Designing a nanobody against a DUF2808 domain-containing protein from Nostocales

The target is a DUF2808 domain-containing protein from Nostocales.

Target sequence: MKNISRLSKAVLALSFGLCLLPISKTYAANTDVTVPLSARTTYNQTNVSTATYYFTVAVPASATKPLQQVTLTQIQGGENIEFDAQQSSAFVGTSDRAGENLPVAIASNPNQDNTVTIQFAQPLPPGQTVTIALKPYRNPAYEGFYLFNVKAAPVDQSTEGQSLGVAGLQFYQNDF

Starting nanobody, numbered sequentially along the chain shown: EVQLVESGGGLVQAGGSLRLSCVASGIHLLHLFDAWYRQPPGNERDWVATILQNVAYYADSVKGRFTVSRDNAKNTLYLQMNSLEPEDTATYYCWDGLLKIWGQGTLVTVSS

Backbone model:
């Protein structure tokens, strides 16, 4: 009998076995943003209204400051995707290995720059992998690639973040 | 134009209590997402407590000793600090998540 659901300690053990060793290649303090970054959708067909987009961010174990905020800005796509912030959430881990729910404040930028901001009630320590689960009201009507610039900010940076990179989703129109 | 002003800091003996206040000036009202951070001498700024909507979250080092609260009528965020220890010595900062601004800080010194 083994109850791995207590793997909030195994999230620490997994950072020991998986994330710590491959991430030993670290850079100077001005690289305190995370790599890798990935994105995934539960449904990749156009117009679907029940999809969830998972954006996974790994805070490097070598990062010098906790992660307080993530900002996603759509920079490419056939239409602007709108997110239901109240139905969106965040959790420790990945979409395949989801852990503890993370309390967050999620907001859309009212000046229409296609930005979603996620603020963690508790700043995330170095070595943490987290997933932001964004619920669009609907998948886009136009197929193709939809790209998001992802910025992360530690608490010490006022309102500006540092880019983690670009994450993409691809949507397909059904034939027949 | 909007400023957060902390007050209530000072010198206190170990085991004592202090109540910090953070008042927002201007047209902004404290609500939804506000937090307390502290910066010990010579160290980085550390998270202390957050009030998200009406739910409070605490760093492990202060759970059971500190209480964050908000008085909307006075536009004020509070931090009640009990059973203070020398390790609580720091400059305490108020943070508003909506405007993403810091207060100027209030110094708390806990003597042994």
């Amino acid at each position: 009998m083994k109850n791995i659901s207590r793997l909030s300690k195994a999230v620490l053990a997994l950072s020991f076995g998986l994330c710590l060793l491959p991430i030993s290649k670290t850079y100077a303090a001005n690289t305190d943003v995370t790599v890798p970054l990935s994105a995934r959708t539960t449904y990749n067909q156009t117009n679907v209204s029940t999809a969830t987009y998972y954006f996974t961010v790994a805070v490097p174990a070598s990062a010098t400051k906790p992660l307080q905020q993530v900002t996603l800005t759509q920079i490419q796509g056939g239409e602007n995707i709108e997110f239901d912030a109240q139905q969106s959430s965040a959790f420790v881990g990945t979409s395949d290995r989801a852990g503890e729910n993370l309390p967050v404040a999620i907001a859309s930028n009212p000046n229409q720059d296609n930005t979603v901001t996620i603020q963690f009630a508790q700043p995330l320590p170095p070595g943490q992998t987290v997933t932001i689960a964004l619920k669009p009201y609907r998948n886009p009507a136009y197929e193709g690639f939809y790209l998001f610039n992802v910025k992360a900010a530690p608490v010490d940076q006022s309102t500006e973040g540092q880019s983690l990179g670009v994450a993409g989703l691809q949507f397909y129109q059904n034939d027949f | 134009e909007v400023q957060l002003v902390e007050s209530g800091g000072g010198l206190v003996q170990a085991g004592g209590s202090l109540r910090l206040s953070c008042v927002a000036s201007g047209i902004h009202l404290l609500h939804l997402f506000d937090a307390w951070y502290r910066q010990p001498p010579g160290n980085e700024r550390d998270w202390v407590a957050t009030i998200l909507q009406n739910v409070a979250y605490y760093a492990d080092s202060v759970k059971g000793r500190f209480t964050v609260s908000r008085d909307n009528a006075k536009n004020t965020l509070y931090l009640q600090m009990n059973s203070l220890e020398p390790e609580d010595t720091a400059t305490y900062y108020c943070w508003d998540g909506l405007l993403k601004i810091w207060g100027q800080g209030t110094l708390v010194t806990v003597s042994s």

The structures and binding effects described here are all computed predictions; none has been measured in the laboratory.

The first design changes T to F at position 50, in CDR2. The reference at this point is the starting nanobody. There, the side chain of T50 hydrogen-bonds to the backbone of the target's A121 and also rests against that residue. In simulations of the complex with the target, the T50F variant binds far less favorably than the reference. The model finds no reliable placement for it, so there are no new contacts to read. A likely reason is that phenylalanine has no polar group in its side chain and cannot replace the hydrogen bond to A121. T50 stays.

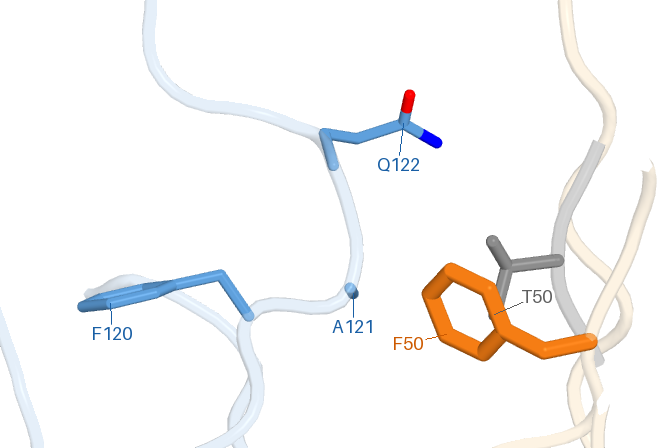
Close-up of T50F with target residues F120, A121 and Q122; the old side chain is gray, the new one orange and the target's residues blue. Dashes in these pictures mark polar contacts in a single prediction; the discussion ignores those that don't recur across predictions.

Next comes L to K at position 52, also in CDR2. In the reference, L52 lies against P103, V104 and A105 of the target, a mostly nonpolar patch. For complex formation with the target, the predicted consequence of L52K is a large loss. Again the model does not settle on a trustworthy arrangement. Lysine puts a positive charge where leucine offered a greasy surface to nonpolar neighbors, and that mismatch probably accounts for much of the damage. The reference keeps L52.

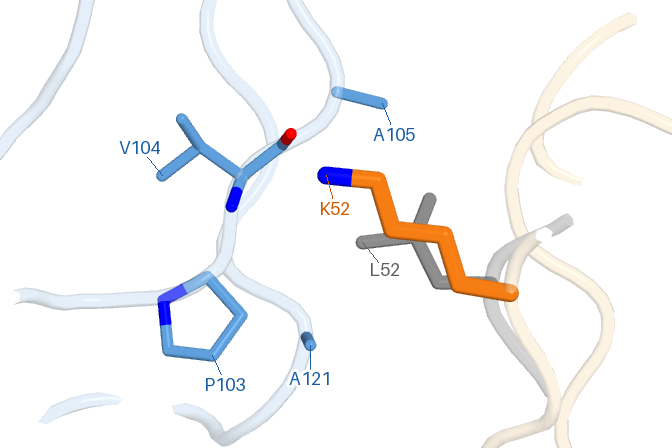
Close-up of L52K, with the variant laid onto the earlier design's pose, and target residues P103, V104, A105 and A121.

Let's talk about K to L at position 100, in CDR3. The lysine of the reference hydrogen-bonds to Q69 of the target. Replacing it hurts predicted binding to the target badly, and the computed complex is too uncertain to show what leucine would touch. Leucine's side chain cannot form a hydrogen bond, so the loss of the link to Q69 is a plausible cause. K100 is retained.

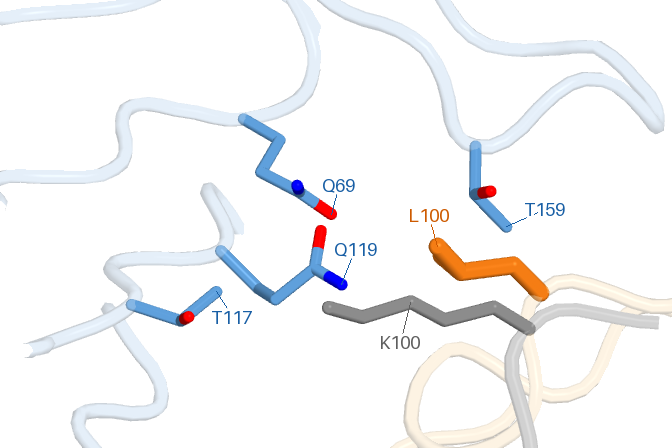
Close-up of K100L with target residues Q69, T117, Q119 and T159.

The following design places Y at position 97 of CDR3, where the reference has G. Glycine has no side chain to offer, but its backbone hydrogen-bonds to the target's Q119. Once G97Y is introduced, the binder becomes a much weaker one by prediction. No dependable pose emerges, so the contacts cannot explain the result. One possibility is that tyrosine's polar hydroxyl is poorly accommodated here. G97 remains in the reference.

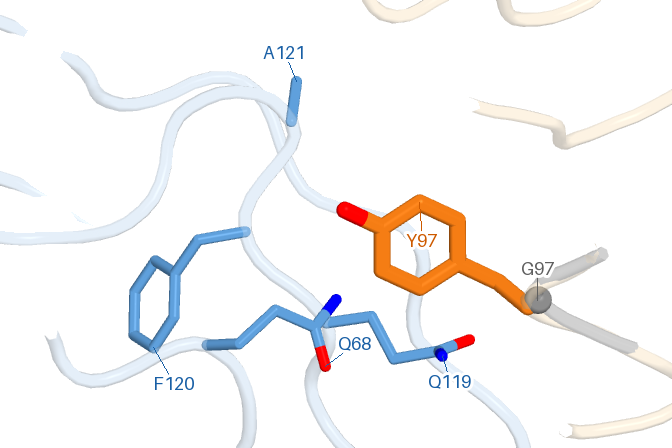
Close-up of G97Y, with the variant laid onto the earlier design's pose, and target residues Q68, Q119, F120 and A121.

The same glycine is now changed to F. The starting point is unchanged: G97 contributes a backbone hydrogen bond to Q119 and no side chain. Due to G97F, the predicted interaction is reinforced, a plain improvement. F97 now nestles against A105, I106, A107, T117 and Q119 of the target. The whole binder shifts in the model, and other contacts appear: L32 reaches A105, Y37 hydrogen-bonds to Q68, and K100 hydrogen-bonds to T117. The likely benefit is a large nonpolar ring set against a largely nonpolar stretch of the target, though the shift makes it hard to credit that ring alone. G97F is carried forward, and the design that contains it becomes the reference.

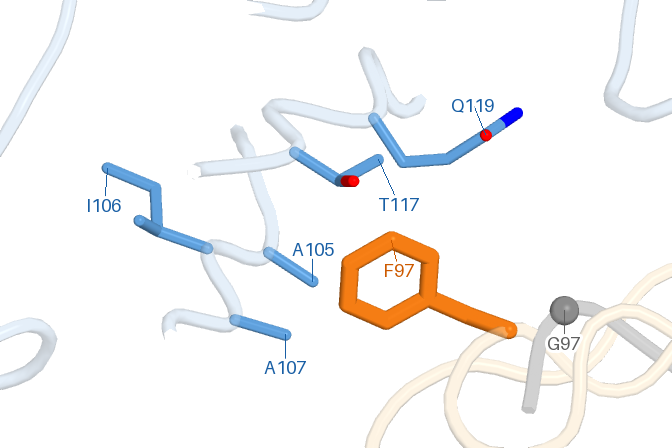
Close-up of G97F with target residues A105, I106, A107, T117 and Q119.

Position 97 is edited again, this time F to V. In the new reference, F97 covers A105, I106, A107, T117 and Q119. In simulations of the complex with the target, the F97V variant binds far less favorably than the reference. Valine keeps only the contact with Q119, and two more contacts disappear elsewhere: L32 with A105, and E44 with K65. Valine is nonpolar too, but much smaller, so it probably cannot cover the surface that phenylalanine does. F97 stays.

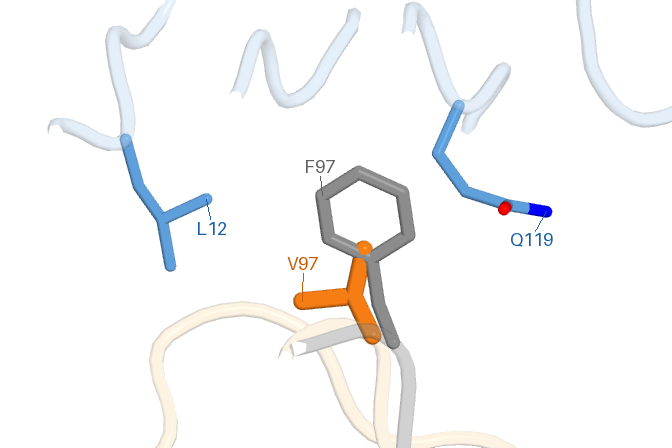
Close-up of F97V, with the old binder laid onto the new pose, and target residues L12 and Q119.

The next edit is Y to E at position 57, in CDR2. The reference tyrosine sits against P103, A121 and Q122 in loops of the target. The consequence of Y57E for complex formation is a large predicted loss, with no confident arrangement to inspect. Glutamate gives up the aromatic ring and brings a negative charge to a contact made with two nonpolar residues and an uncharged glutamine, which likely suits it poorly. The reference keeps Y57.

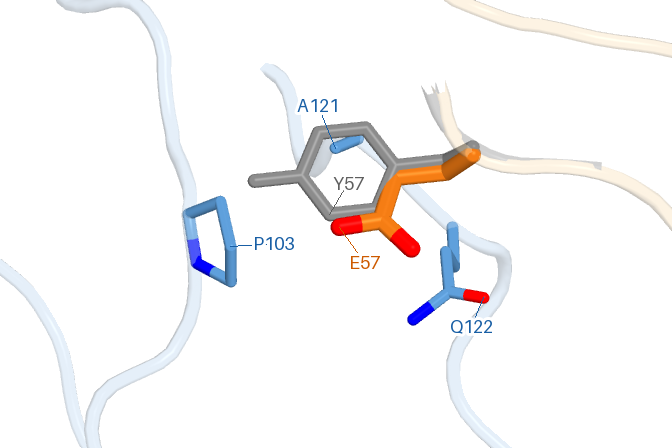
Close-up of Y57E, with the variant laid onto the earlier design's pose, and target residues P103, A121 and Q122.

Let's talk about F to T at position 33, in CDR1. The reference phenylalanine touches A105, Q119, F120 and A121, bridging strand and loop residues of the target. The edit hurts predicted binding to the target, plainly though less severely than the losses so far. T33 retains only A105, and L32 beside it lets go of that same alanine. Threonine is smaller and more polar than phenylalanine, so the loss of nonpolar contact is the probable reason. F33 is kept.

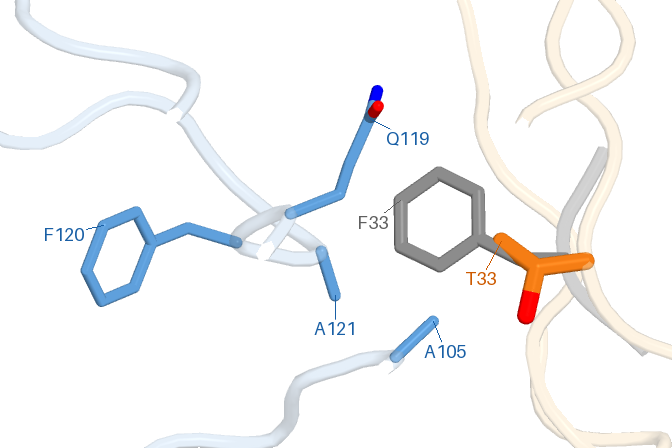
Close-up of F33T with target residues A105, Q119, F120 and A121.

Position 97 now goes from F to K. What is at stake is the same broad contact with A105, I106, A107, T117 and Q119. Once F97K is introduced, the binder becomes a much weaker binder in the predictions, and the model cannot place it with confidence. A charged side chain is a poor substitute for an aromatic ring among these mostly nonpolar neighbors, which is the likely explanation. F97 remains.

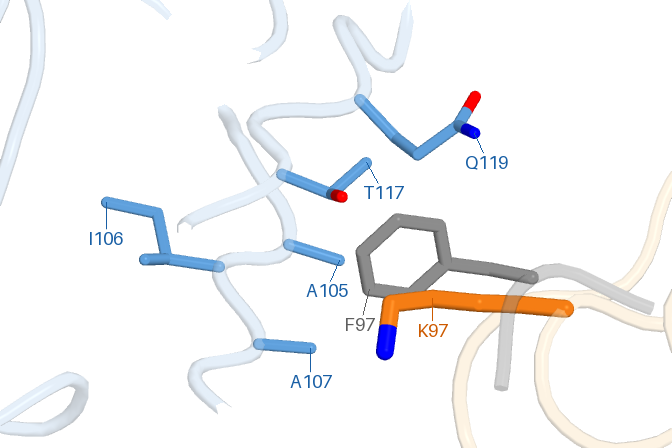
Close-up of F97K with target residues A105, I106, A107, T117 and Q119.

Back in CDR2, L52 is replaced by Y. In the current reference, L52 rests on P103 and V104. Due to L52Y, the predicted interaction is undermined, a plain loss. The tyrosine still meets P103 and V104, and its side chain adds a hydrogen bond to the backbone of V104. Meanwhile L32 loses A105, E44 loses K65, and K100 loses its hydrogen bond to T117. Those distant losses may outweigh the local gain. L52 stays in place.

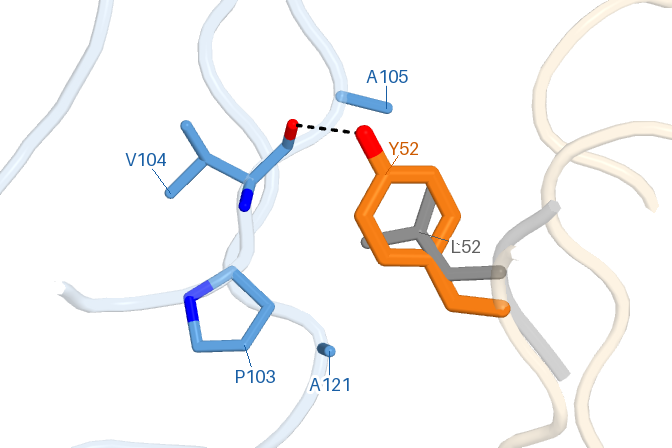
Close-up of L52Y with target residues P103, V104, A105 and A121.

The same leucine is then changed to H, with the same two contacts, P103 and V104, as the baseline. In simulations of the complex with the target, the L52H variant binds about as favorably as the reference. H52 keeps both neighbors and hydrogen-bonds through its side chain to the backbone of V104. The three distant contacts that tyrosine cost are lost here too, but F33 now reaches V104, and W47 gains both packing against A121 and a hydrogen bond to its backbone. These gains may offset the losses. With no predicted advantage, the edit is not carried forward.

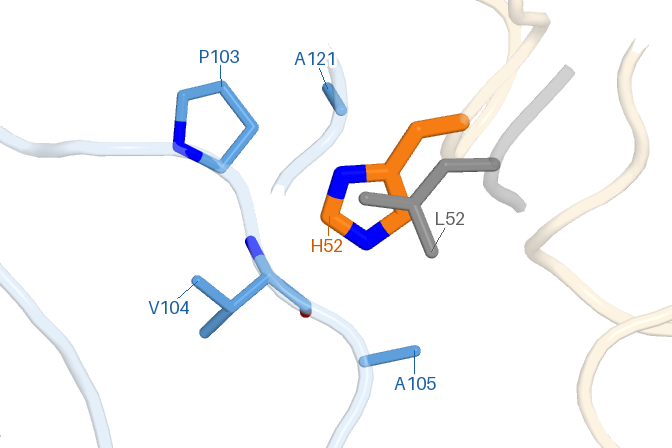
Close-up of L52H with target residues P103, V104, A105 and A121.

The next design changes H to T at position 28, in CDR1. H28 has no steady contact with the target in the reference. For complex formation, the predicted consequence of H28T is a gain, again a plain one. T28 does not touch the target steadily either. The one change noted at the interface is that E44 comes near D156, and two negative charges close together should not help. The contacts therefore leave the improvement unexplained. H28T joins G97F in the reference.

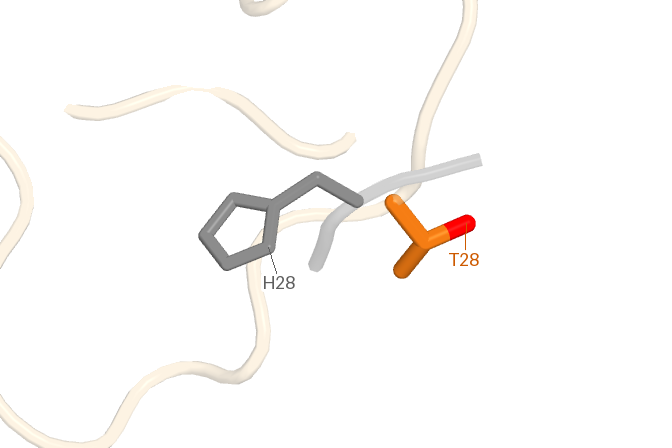
Close-up of H28T, where no target residue is close enough to be drawn.

Let's talk about H to S at position 31, also in CDR1. This histidine, too, has no steady contact with the target. The edit makes essentially no difference to predicted binding. S31 remains out of contact, while K100 loses its hydrogen bond to T117. Why that loss carries no visible penalty is not clear from the contacts. H31 is kept.

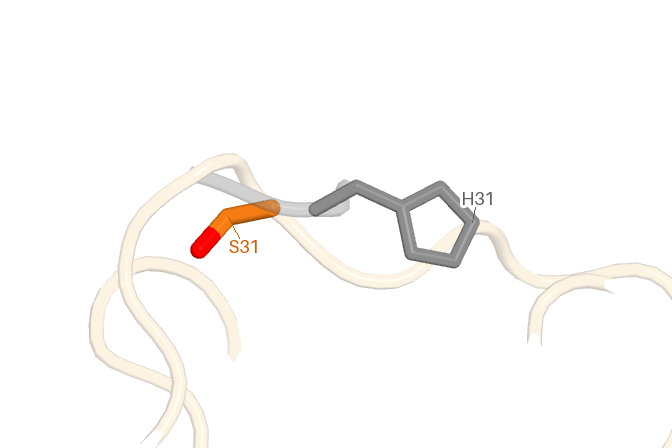
Close-up of H31S, where no target residue is close enough to be drawn.

Attention returns to position 50, with T to I. T50 still hydrogen-bonds to the backbone of A121 and rests against it. Once T50I is introduced, the binder becomes a far weaker binder by prediction, without a reliable pose. Isoleucine is nonpolar, so the missing hydrogen bond is again the likely problem. The reference keeps T50.

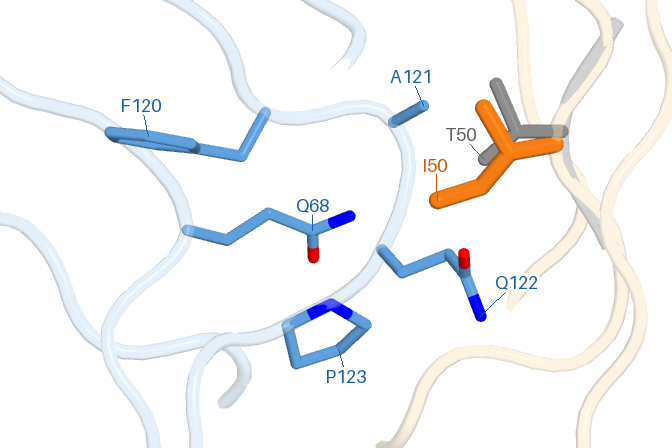
Close-up of T50I, with the variant laid onto the earlier design's pose, and target residues Q68, F120, A121, Q122 and P123.

T to V at position 50 is a closer comparison, because valine is nearly the same size and shape as threonine but lacks the hydroxyl. The contact in question is the same one with A121. Due to T50V, the predicted interaction is severely undermined, and the model offers no dependable placement. Since size barely changes, the result points to the hydroxyl as what matters. T50 stays.

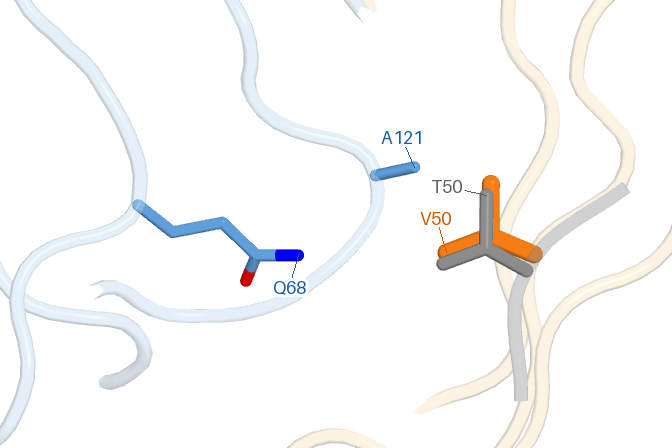
Close-up of T50V with target residues Q68 and A121.

The last edit at this position is T to P, which again puts the hydrogen bond and packing at A121 at risk. In simulations of the complex with the target, the T50P variant binds far less favorably than the reference, and its pose is not trustworthy. Proline's side chain cannot supply the hydrogen bond either, which is consistent with the loss. T50 is retained.

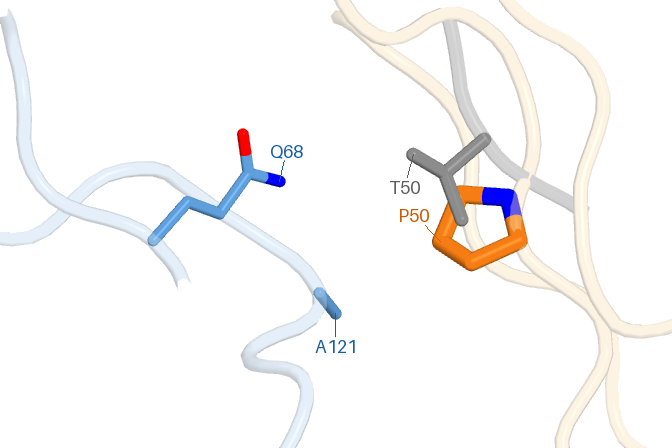
Close-up of T50P with target residues Q68 and A121.

The overall best is therefore the nanobody carrying G97F and H28T together, predicted to bind far better than the starting one.

Final sequence: EVQLVESGGGLVQAGGSLRLSCVASGITLLHLFDAWYRQPPGNERDWVATILQNVAYYADSVKGRFTVSRDNAKNTLYLQMNSLEPEDTATYYCWDFLLKIWGQGTLVTVSS

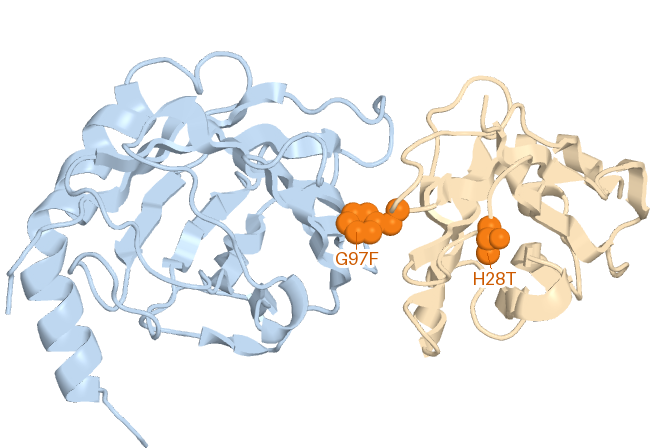
The whole final complex, with the target in pale blue, the binder in pale orange, and the side chains that differ from the start as orange spheres.

What does this target want from a binder? The predictions favor a broad nonpolar contact, pinned by a few well-placed polar ones. At position 97, they favor phenylalanine against A105, I106, A107, T117 and Q119; valine, lysine and tyrosine all fare much worse, so size, lack of charge and perhaps lack of a hydroxyl all seem to count. At position 50, keep threonine: every replacement tried lacks a side chain that can hydrogen-bond to the backbone of A121, and every one is predicted to fail badly.

Position 52, facing P103 and V104, is more tolerant. Leucine and histidine are predicted to do about equally well, tyrosine is worse and lysine much worse, so an added hydrogen bond is no guarantee of a gain and a lysine is best avoided. Aromatic residues are favored at 33 and 57, where threonine and glutamate, respectively, are the only alternatives tried. Lysine is favored at 100, but its hydrogen-bonding partner changes from Q69 to T117 as the pose shifts, and only leucine has been tested against it, before that shift.

Positions 28 and 31 lie outside the steady contacts. Threonine at 28 is predicted to help for reasons the contacts do not reveal, while serine at 31 changes little. Finally, E44 forms a salt bridge with K65 in the final model but also sits near the like-charged D156. No edit tests that position, so its net value remains open.